**Scientist:** The target is an ABM domain-containing protein from Alphaproteobacteria, with this sequence: MKAAIYRWKVAPGDEEYFARRWHEITEDIMRDHGGGGSRLHRAENGDFVAYARWSSREARDRAFADYSKDPNRAIPQREGKAELIEEVWLDIADDLLIPEANLPARFRKN

The starting minibinder is: MTKSQLRDLRKAWRILRAQKSKEEYSQKYDAAMAAFKRRHPDVTDDQFGMLLYQVMLFDREPN

The predicted pose of the binder on its target:
């Protein structure tokens, strides 16, 4: 199992649009093209960072390529300005994450 | 993605986003992929589509 980390720099004012588009696209990809789930984060400097699990890089490339080939999905509703500035591929060497449902209440914001 | 790849992908996306029909989109997609692979010969079909995905959905051409 592989993990990928993506980092984008997003133009000021486009943050909400970027996050919404990321959500919509990621749901479509997980539903229709596989993938092991993903999480979007904001770094302290304002960049967006996603963590994603994939069976392989080739599986990810195919999923994204299948999306971009499809004319019905290729045209966004609103344009944003974002630049992919980093992509890192990882082998998962150890996994001690606790599923969110099993975390103590102190991890939840009230 | 290199700066050269990004420039080439932005050009390709500009052409693709202007297409009016599904058939024209698909024909231009294949043409753009072939042209991109000539300039970047180590890129596979799936890698081209993945890179284009990043440009078409999150990045757009500057003014």
């Amino acid at each position: 199992m592989k993990a990928a980390i993506y980092r984008w720099k997003v133009a000021p004012g486009d943050e909400e649009y970027f996050a919404r588009r990321w959500h919509e696209i990621t749901e479509d990809i997980m539903r229709d093209h596989g993938g092991g789930g993903s999480r979007l984060h904001r770094a302290e400097n304002g960049d967006f960072v996603a963590y994603a699990r994939w069976s392989s890089r080739e599986a990810r490339d195919r999923a994204f390529a299948d999306y971009s080939k499809d004319p019905n999905r290729a045209i966004p509703q609103r344009e944003g300005k974002a630049e992919l500035i980093e992509e890192v591929w990882l082998d998962i060497a150890d996994d001690l994450l606790i599923p969110e449902a099993n975390l103590p209440a102190r991890f939840r914001k009230n | 993605m290199t700066k050269s790849q990004l420039r080439d992908l932005r050009k390709a996306w500009r052409i693709l986003r202007a297409q009016k029909s599904k058939e024209e989109y698909s024909q231009k997609y294949d043409a753009a992929m072939a042209a991109f692979k000539r300039r970047h010969p180590d890129v596979t079909d799936d890698q081209f589509g993945m890179l284009l995905y990043q440009v078409m959905l999150f990045d757009r051409e500057p003014n």

**Colleague:** All the structures and binding outcomes here are computational estimates, and none has been measured.

**Scientist:** What does p.Tyr53Phe do in the binder's third helix?

**Colleague:** It is predicted to boost binding, and this mutant becomes the working design. Without its hydroxyl, the ring still lies against the target's Ile25, Phe64 and Tyr67, though no longer Ile29. This largely nonpolar patch may prefer a plain aromatic ring. Elsewhere, binder Trp13 and Tyr25 reach target Ile75, and binder Arg60 gains a backbone hydrogen bond with target Ala82.

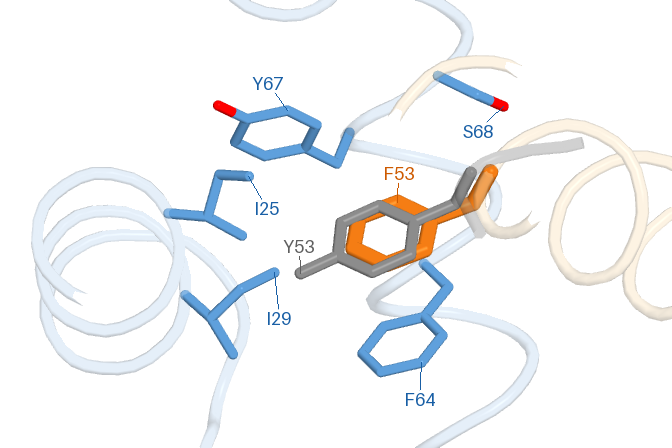
The p.Tyr53Phe replacement, with the old side chain gray, the new one orange, and target Ile25, Ile29, Phe64 and Tyr67 blue. The close-ups each come from a single predicted structure, whose polar contacts are dashed; the description keeps to bonds found in a majority of the models.

**Scientist:** And p.Met50Asp, a turn earlier in that helix?

**Colleague:** Predicted affinity falls sharply. Methionine rests against the target's Arg60, Asp61 and Phe64, whereas the mutant cannot be placed reliably on the target. A carboxylate probably suits neither the acidic Asp61 nor the nonpolar Phe64.

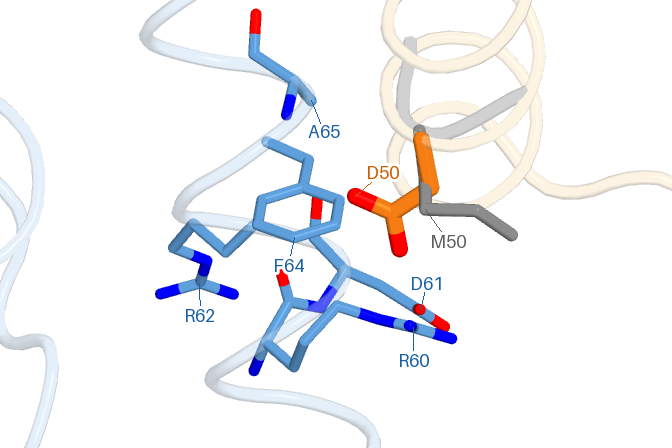
The p.Met50Asp mutant laid onto the working design's pose, near target Arg60, Asp61 and Phe64.

**Scientist:** What about p.Asp46Glu with p.Phe58Leu, both in helix 3?

**Colleague:** Together they are expected to reduce affinity greatly. Glu46 keeps the salt bridge to target Arg62 but loses touch with Asp61. Leu58 meets the target's Glu83 and Leu84, giving up phenylalanine's contacts with Trp8, Phe18 and Ile25 and its backbone hydrogen bond to Ala82. Leaving that hydrophobic cluster looks costly, although the two effects cannot be separated.

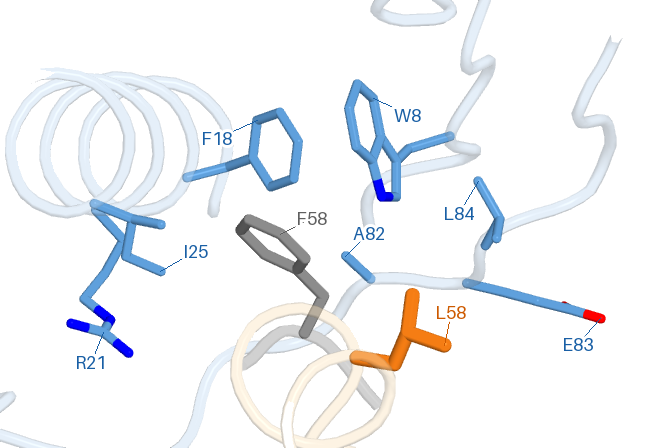
The p.Phe58Leu replacement with target Trp8, Phe18, Ile25, Glu83 and Leu84.

**Scientist:** How does p.Phe53Pro with p.Phe58Ile fare in the same helix?

**Colleague:** This pair is predicted to diminish binding severely, and no dependable bound structure emerges. Two rings disappear, one facing the target's Ile25, Phe64 and Tyr67, the other its Trp8, Phe18 and Ile25. Proline also lacks the amide hydrogen that helical bonding needs, so a distorted helix may add to the lost packing.

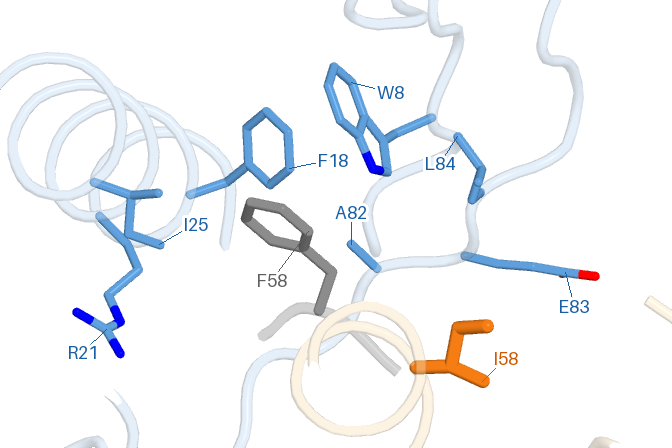
The p.Phe58Ile replacement overlaid on the working design's pose, beside target Trp8, Phe18 and Ile25.

**Scientist:** What happens with p.Gly49Tyr, also in helix 3?

**Colleague:** Predicted affinity falls steeply. The glycine backbone hydrogen-bonds to target Ser68, and with tyrosine the binder's placement becomes uncertain. The helix probably passes too close to the target here to fit a ring.

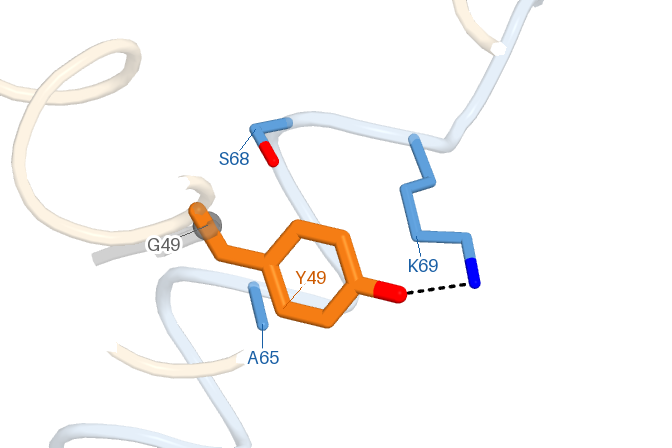
The p.Gly49Tyr replacement beside target Ala65, Ser68 and Lys69.

**Scientist:** And p.Met50Ala in helix 3, with p.Arg60Trp in the loop after it?

**Colleague:** That combination is expected to enhance affinity, and both replacements enter the working design. Ala50 still touches the target's Asp61 and Phe64, though not the target's Arg60. Binder Trp60 keeps arginine's contact with target Lys81 and leans on Ala82, where arginine has a backbone hydrogen bond. The salt bridge from binder Asp46 to target Arg62 is lost. Alanine favors helices and tryptophan offers a broad packing surface, so either could account for the gain.

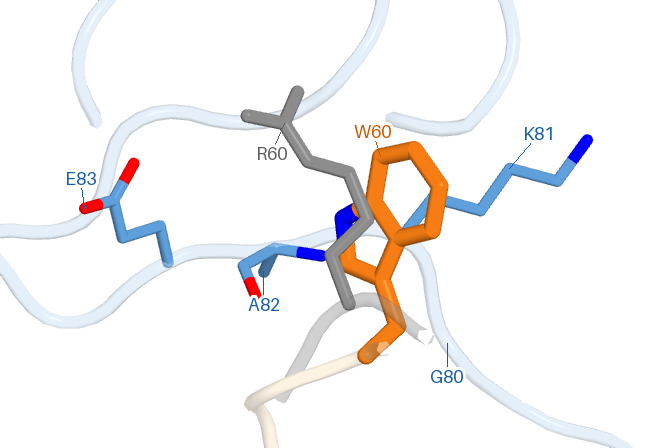
The p.Arg60Trp replacement with target Gly80, Lys81, Ala82 and Glu83.

**Scientist:** What does p.Trp13Lys do in helix 1?

**Colleague:** Predicted affinity rises, so Lys13 joins the working design. It trades tryptophan's packing against the target's Ile75 and Pro76 for a salt bridge to Glu79, suggesting that positive charge suits this loop. Binder Arg17 takes over the Ile75 and Pro76 contacts, and binder Asp46 regains its bridge to target Arg62. Contacts from binder Met56 to target Ser68 and from binder Trp60 to target Ala82 drop away.

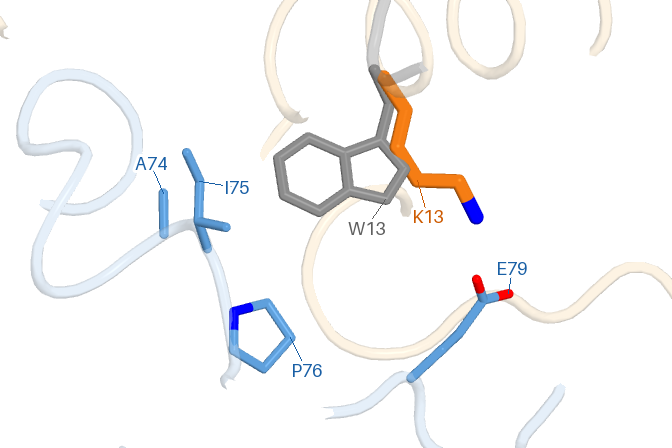
The p.Trp13Lys replacement near target Ile75, Pro76 and Glu79.

**Scientist:** Back in helix 3, how about p.Ala50Ile?

**Colleague:** It is predicted to diminish binding greatly. Isoleucine keeps alanine's contact with target Asp61 but loses Phe64, and the binder shifts. Its Lys22 and Tyr25 gain hydrogen bonds to target Asn72 and Arg73, while its Arg17 and Tyr25 leave target Ile75. Since the longer methionine fits here, branching close to the backbone is a likelier problem than size alone.

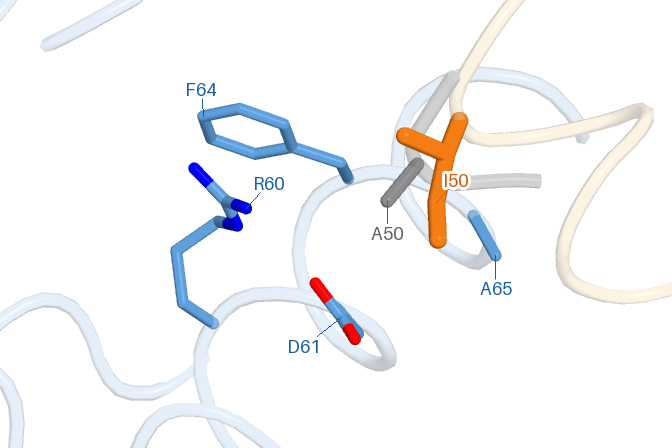
The p.Ala50Ile replacement with target Arg60, Asp61, Phe64 and Ala65.

**Scientist:** And p.Arg17Lys in helix 1?

**Colleague:** Predicted affinity is essentially unchanged, and the working design keeps arginine. Arginine lies along the target's Ile75 and Pro76 and forms a salt bridge with Glu79, while lysine only grazes Ile75 and Glu79. The contacts don't explain why that loss matters so little.

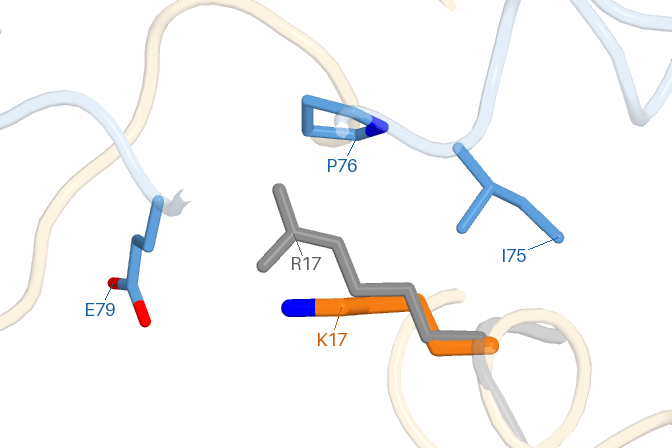
The p.Arg17Lys replacement beside target Ile75, Pro76 and Glu79.

**Scientist:** What comes of p.Gln54Val in helix 3?

**Colleague:** Valine is expected to reduce affinity. It preserves the contact with target Leu84 but cannot make glutamine's hydrogen bond to Glu87, which probably explains the decline. Binder Arg17 also loses touch with target Ile75.

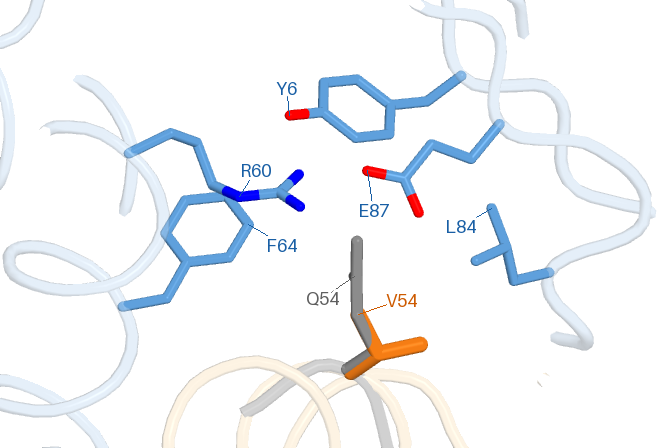
The p.Gln54Val replacement near target Leu84 and Glu87.

**Scientist:** How about p.Met56Glu, further along that helix?

**Colleague:** Predicted affinity falls. Methionine touches target Ala74, whereas glutamate forms a salt bridge with Arg73. Binder Tyr25 switches from target Ile75 to Arg73, and binder Phe53 gains target Ile29, but binder Leu57 loses Ala74. The new charge pair may not repay the lost nonpolar packing and the cost of stripping water from a carboxylate.

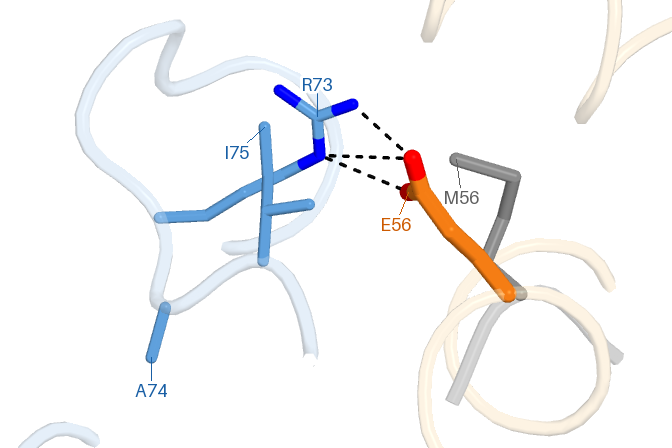
The p.Met56Glu replacement with target Arg73, Ala74 and Ile75.

**Scientist:** And next door, p.Leu57Lys?

**Colleague:** That is predicted to diminish binding drastically. Leucine nestles among the target's Ile25, Tyr67 and Ala74, and the lysine mutant has no trustworthy bound arrangement. Burying a charge in this hydrophobic patch is the likely penalty.

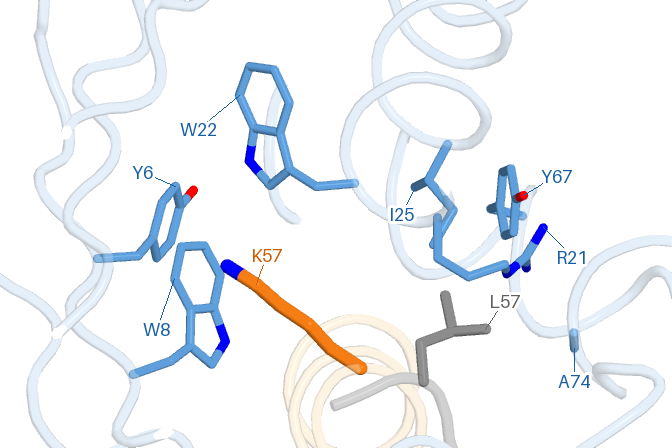
The p.Leu57Lys mutant superimposed on the working design's pose, among target Ile25, Tyr67 and Ala74.

**Scientist:** What about p.Lys22Ser in helix 2 together with p.Gly49His in helix 3?

**Colleague:** Predicted affinity falls a long way, and the complex cannot be modelled with confidence. In the working design, Lys22 touches target Pro71 and the Gly49 backbone bonds to target Ser68. Crowding by histidine would agree with the tyrosine result, though the serine may contribute too.

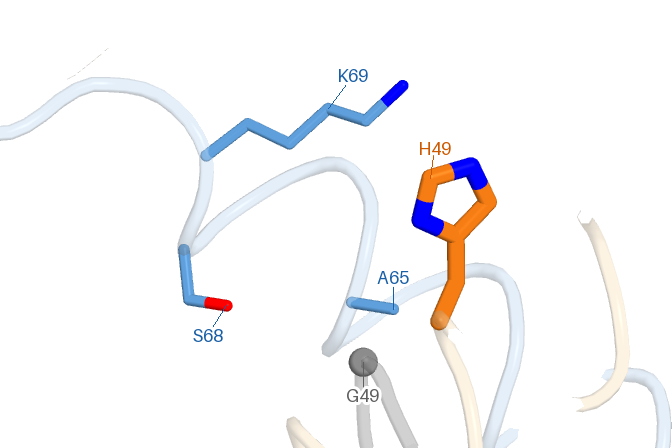
The p.Gly49His replacement beside target Ala65, Ser68 and Lys69.

**Scientist:** And p.Gly49Leu on its own?

**Colleague:** It is expected to reduce affinity sharply, again without a convincing placement. Leucine has no ring, so bulk itself seems to block the close approach that lets glycine hydrogen-bond to target Ser68.

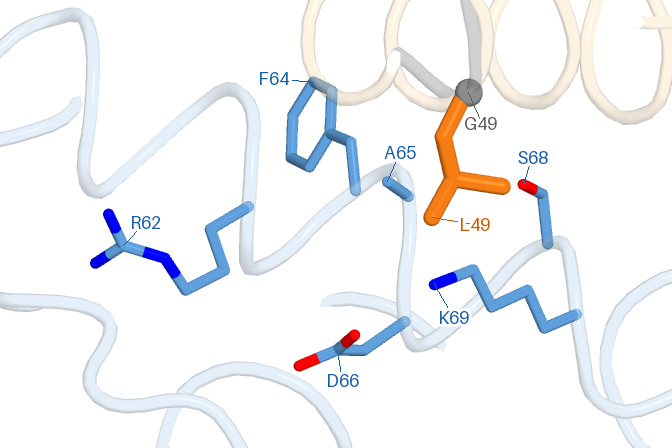
The p.Gly49Leu mutant laid onto the working design's pose, near target Phe64, Ala65 and Ser68.

**Scientist:** What does p.Tyr25Leu do in helix 2?

**Colleague:** Predicted affinity falls heavily, and the binding position is left unresolved. Tyrosine hydrogen-bonds to the backbone of target Ser68 while lying against Lys69, Pro71 and Ile75. Leucine has neither the hydroxyl nor the flat ring, and both losses may matter.

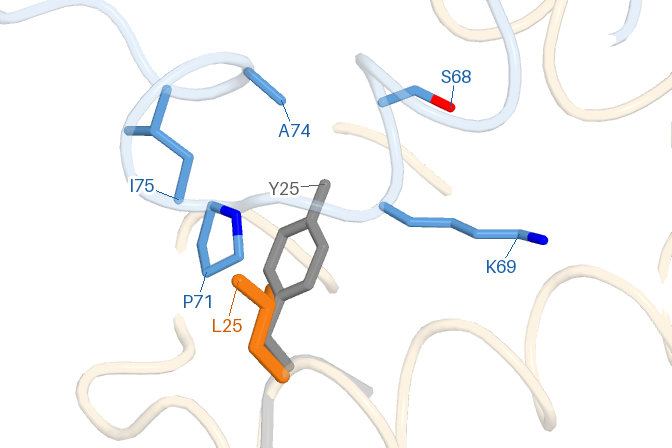
The p.Tyr25Leu mutant overlaid on the working design's pose, with target Ser68, Lys69, Pro71 and Ile75.

**Scientist:** How does p.Lys22Gln in helix 2 fare with p.Met56Trp in helix 3?

**Colleague:** The pair is predicted to diminish binding. Gln22 retains the contact with target Pro71, and Trp56 extends methionine's reach from target Ala74 to Ile75 and Pro76 as well. The backbone of binder Phe53 also gains a hydrogen bond to target Ser68. These added contacts don't explain the decline, and neither replacement can be singled out.

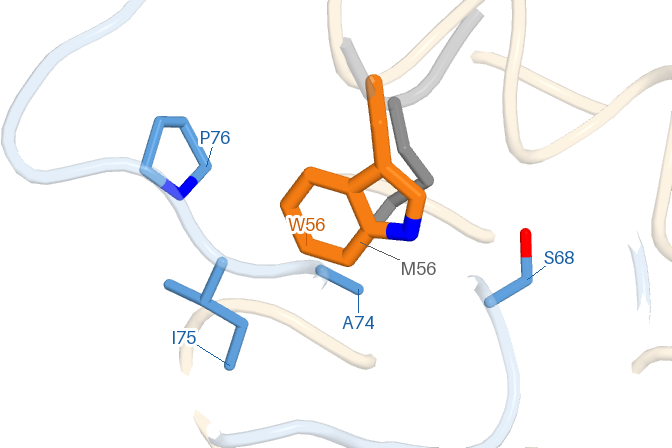
The p.Met56Trp replacement with target Ser68, Ala74, Ile75 and Pro76.

**Scientist:** Which design ranks highest overall?

**Colleague:** The working design carrying p.Trp13Lys, p.Met50Ala, p.Tyr53Phe and p.Arg60Trp. Its predicted affinity is far above that of the start, and its interface is modelled with confidence. Its sequence is: MTKSQLRDLRKAKRILRAQKSKEEYSQKYDAAMAAFKRRHPDVTDDQFGALLFQVMLFDWEPN

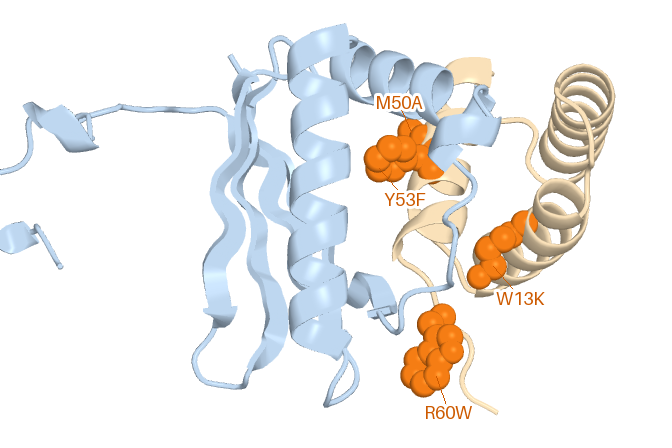
The final complex, with the target pale blue, the binder pale orange, and side chains that differ from the start as orange spheres.

**Scientist:** So what does this target want from a binder?

**Colleague:** The predictions favor a hydrophobic face on helix 3, with Phe53, Leu57 and Phe58 gathered around target Ile25 and its aromatic neighbors. They favor glycine at binder position 49, close to target Ser68, and alanine at 50, at least when paired with Trp60 against target Lys81. Methionine suits position 56, beside target Ala74.

Around that core, they favor matched polar partners: binder Tyr25 and Gln54 hydrogen-bonding to target Ser68 and Glu87, binder Asp46 pairing with target Arg62, and positive side chains at 13 and 17 facing target Glu79. They disfavor bulk at 49, aspartate or isoleucine at 50, glutamate at 56, lysine at 57, and losing the hydrogen-bonding groups at 25 and 54. Removing the rings at 53 and 58 also looks unfavorable, though that evidence comes only from paired replacements.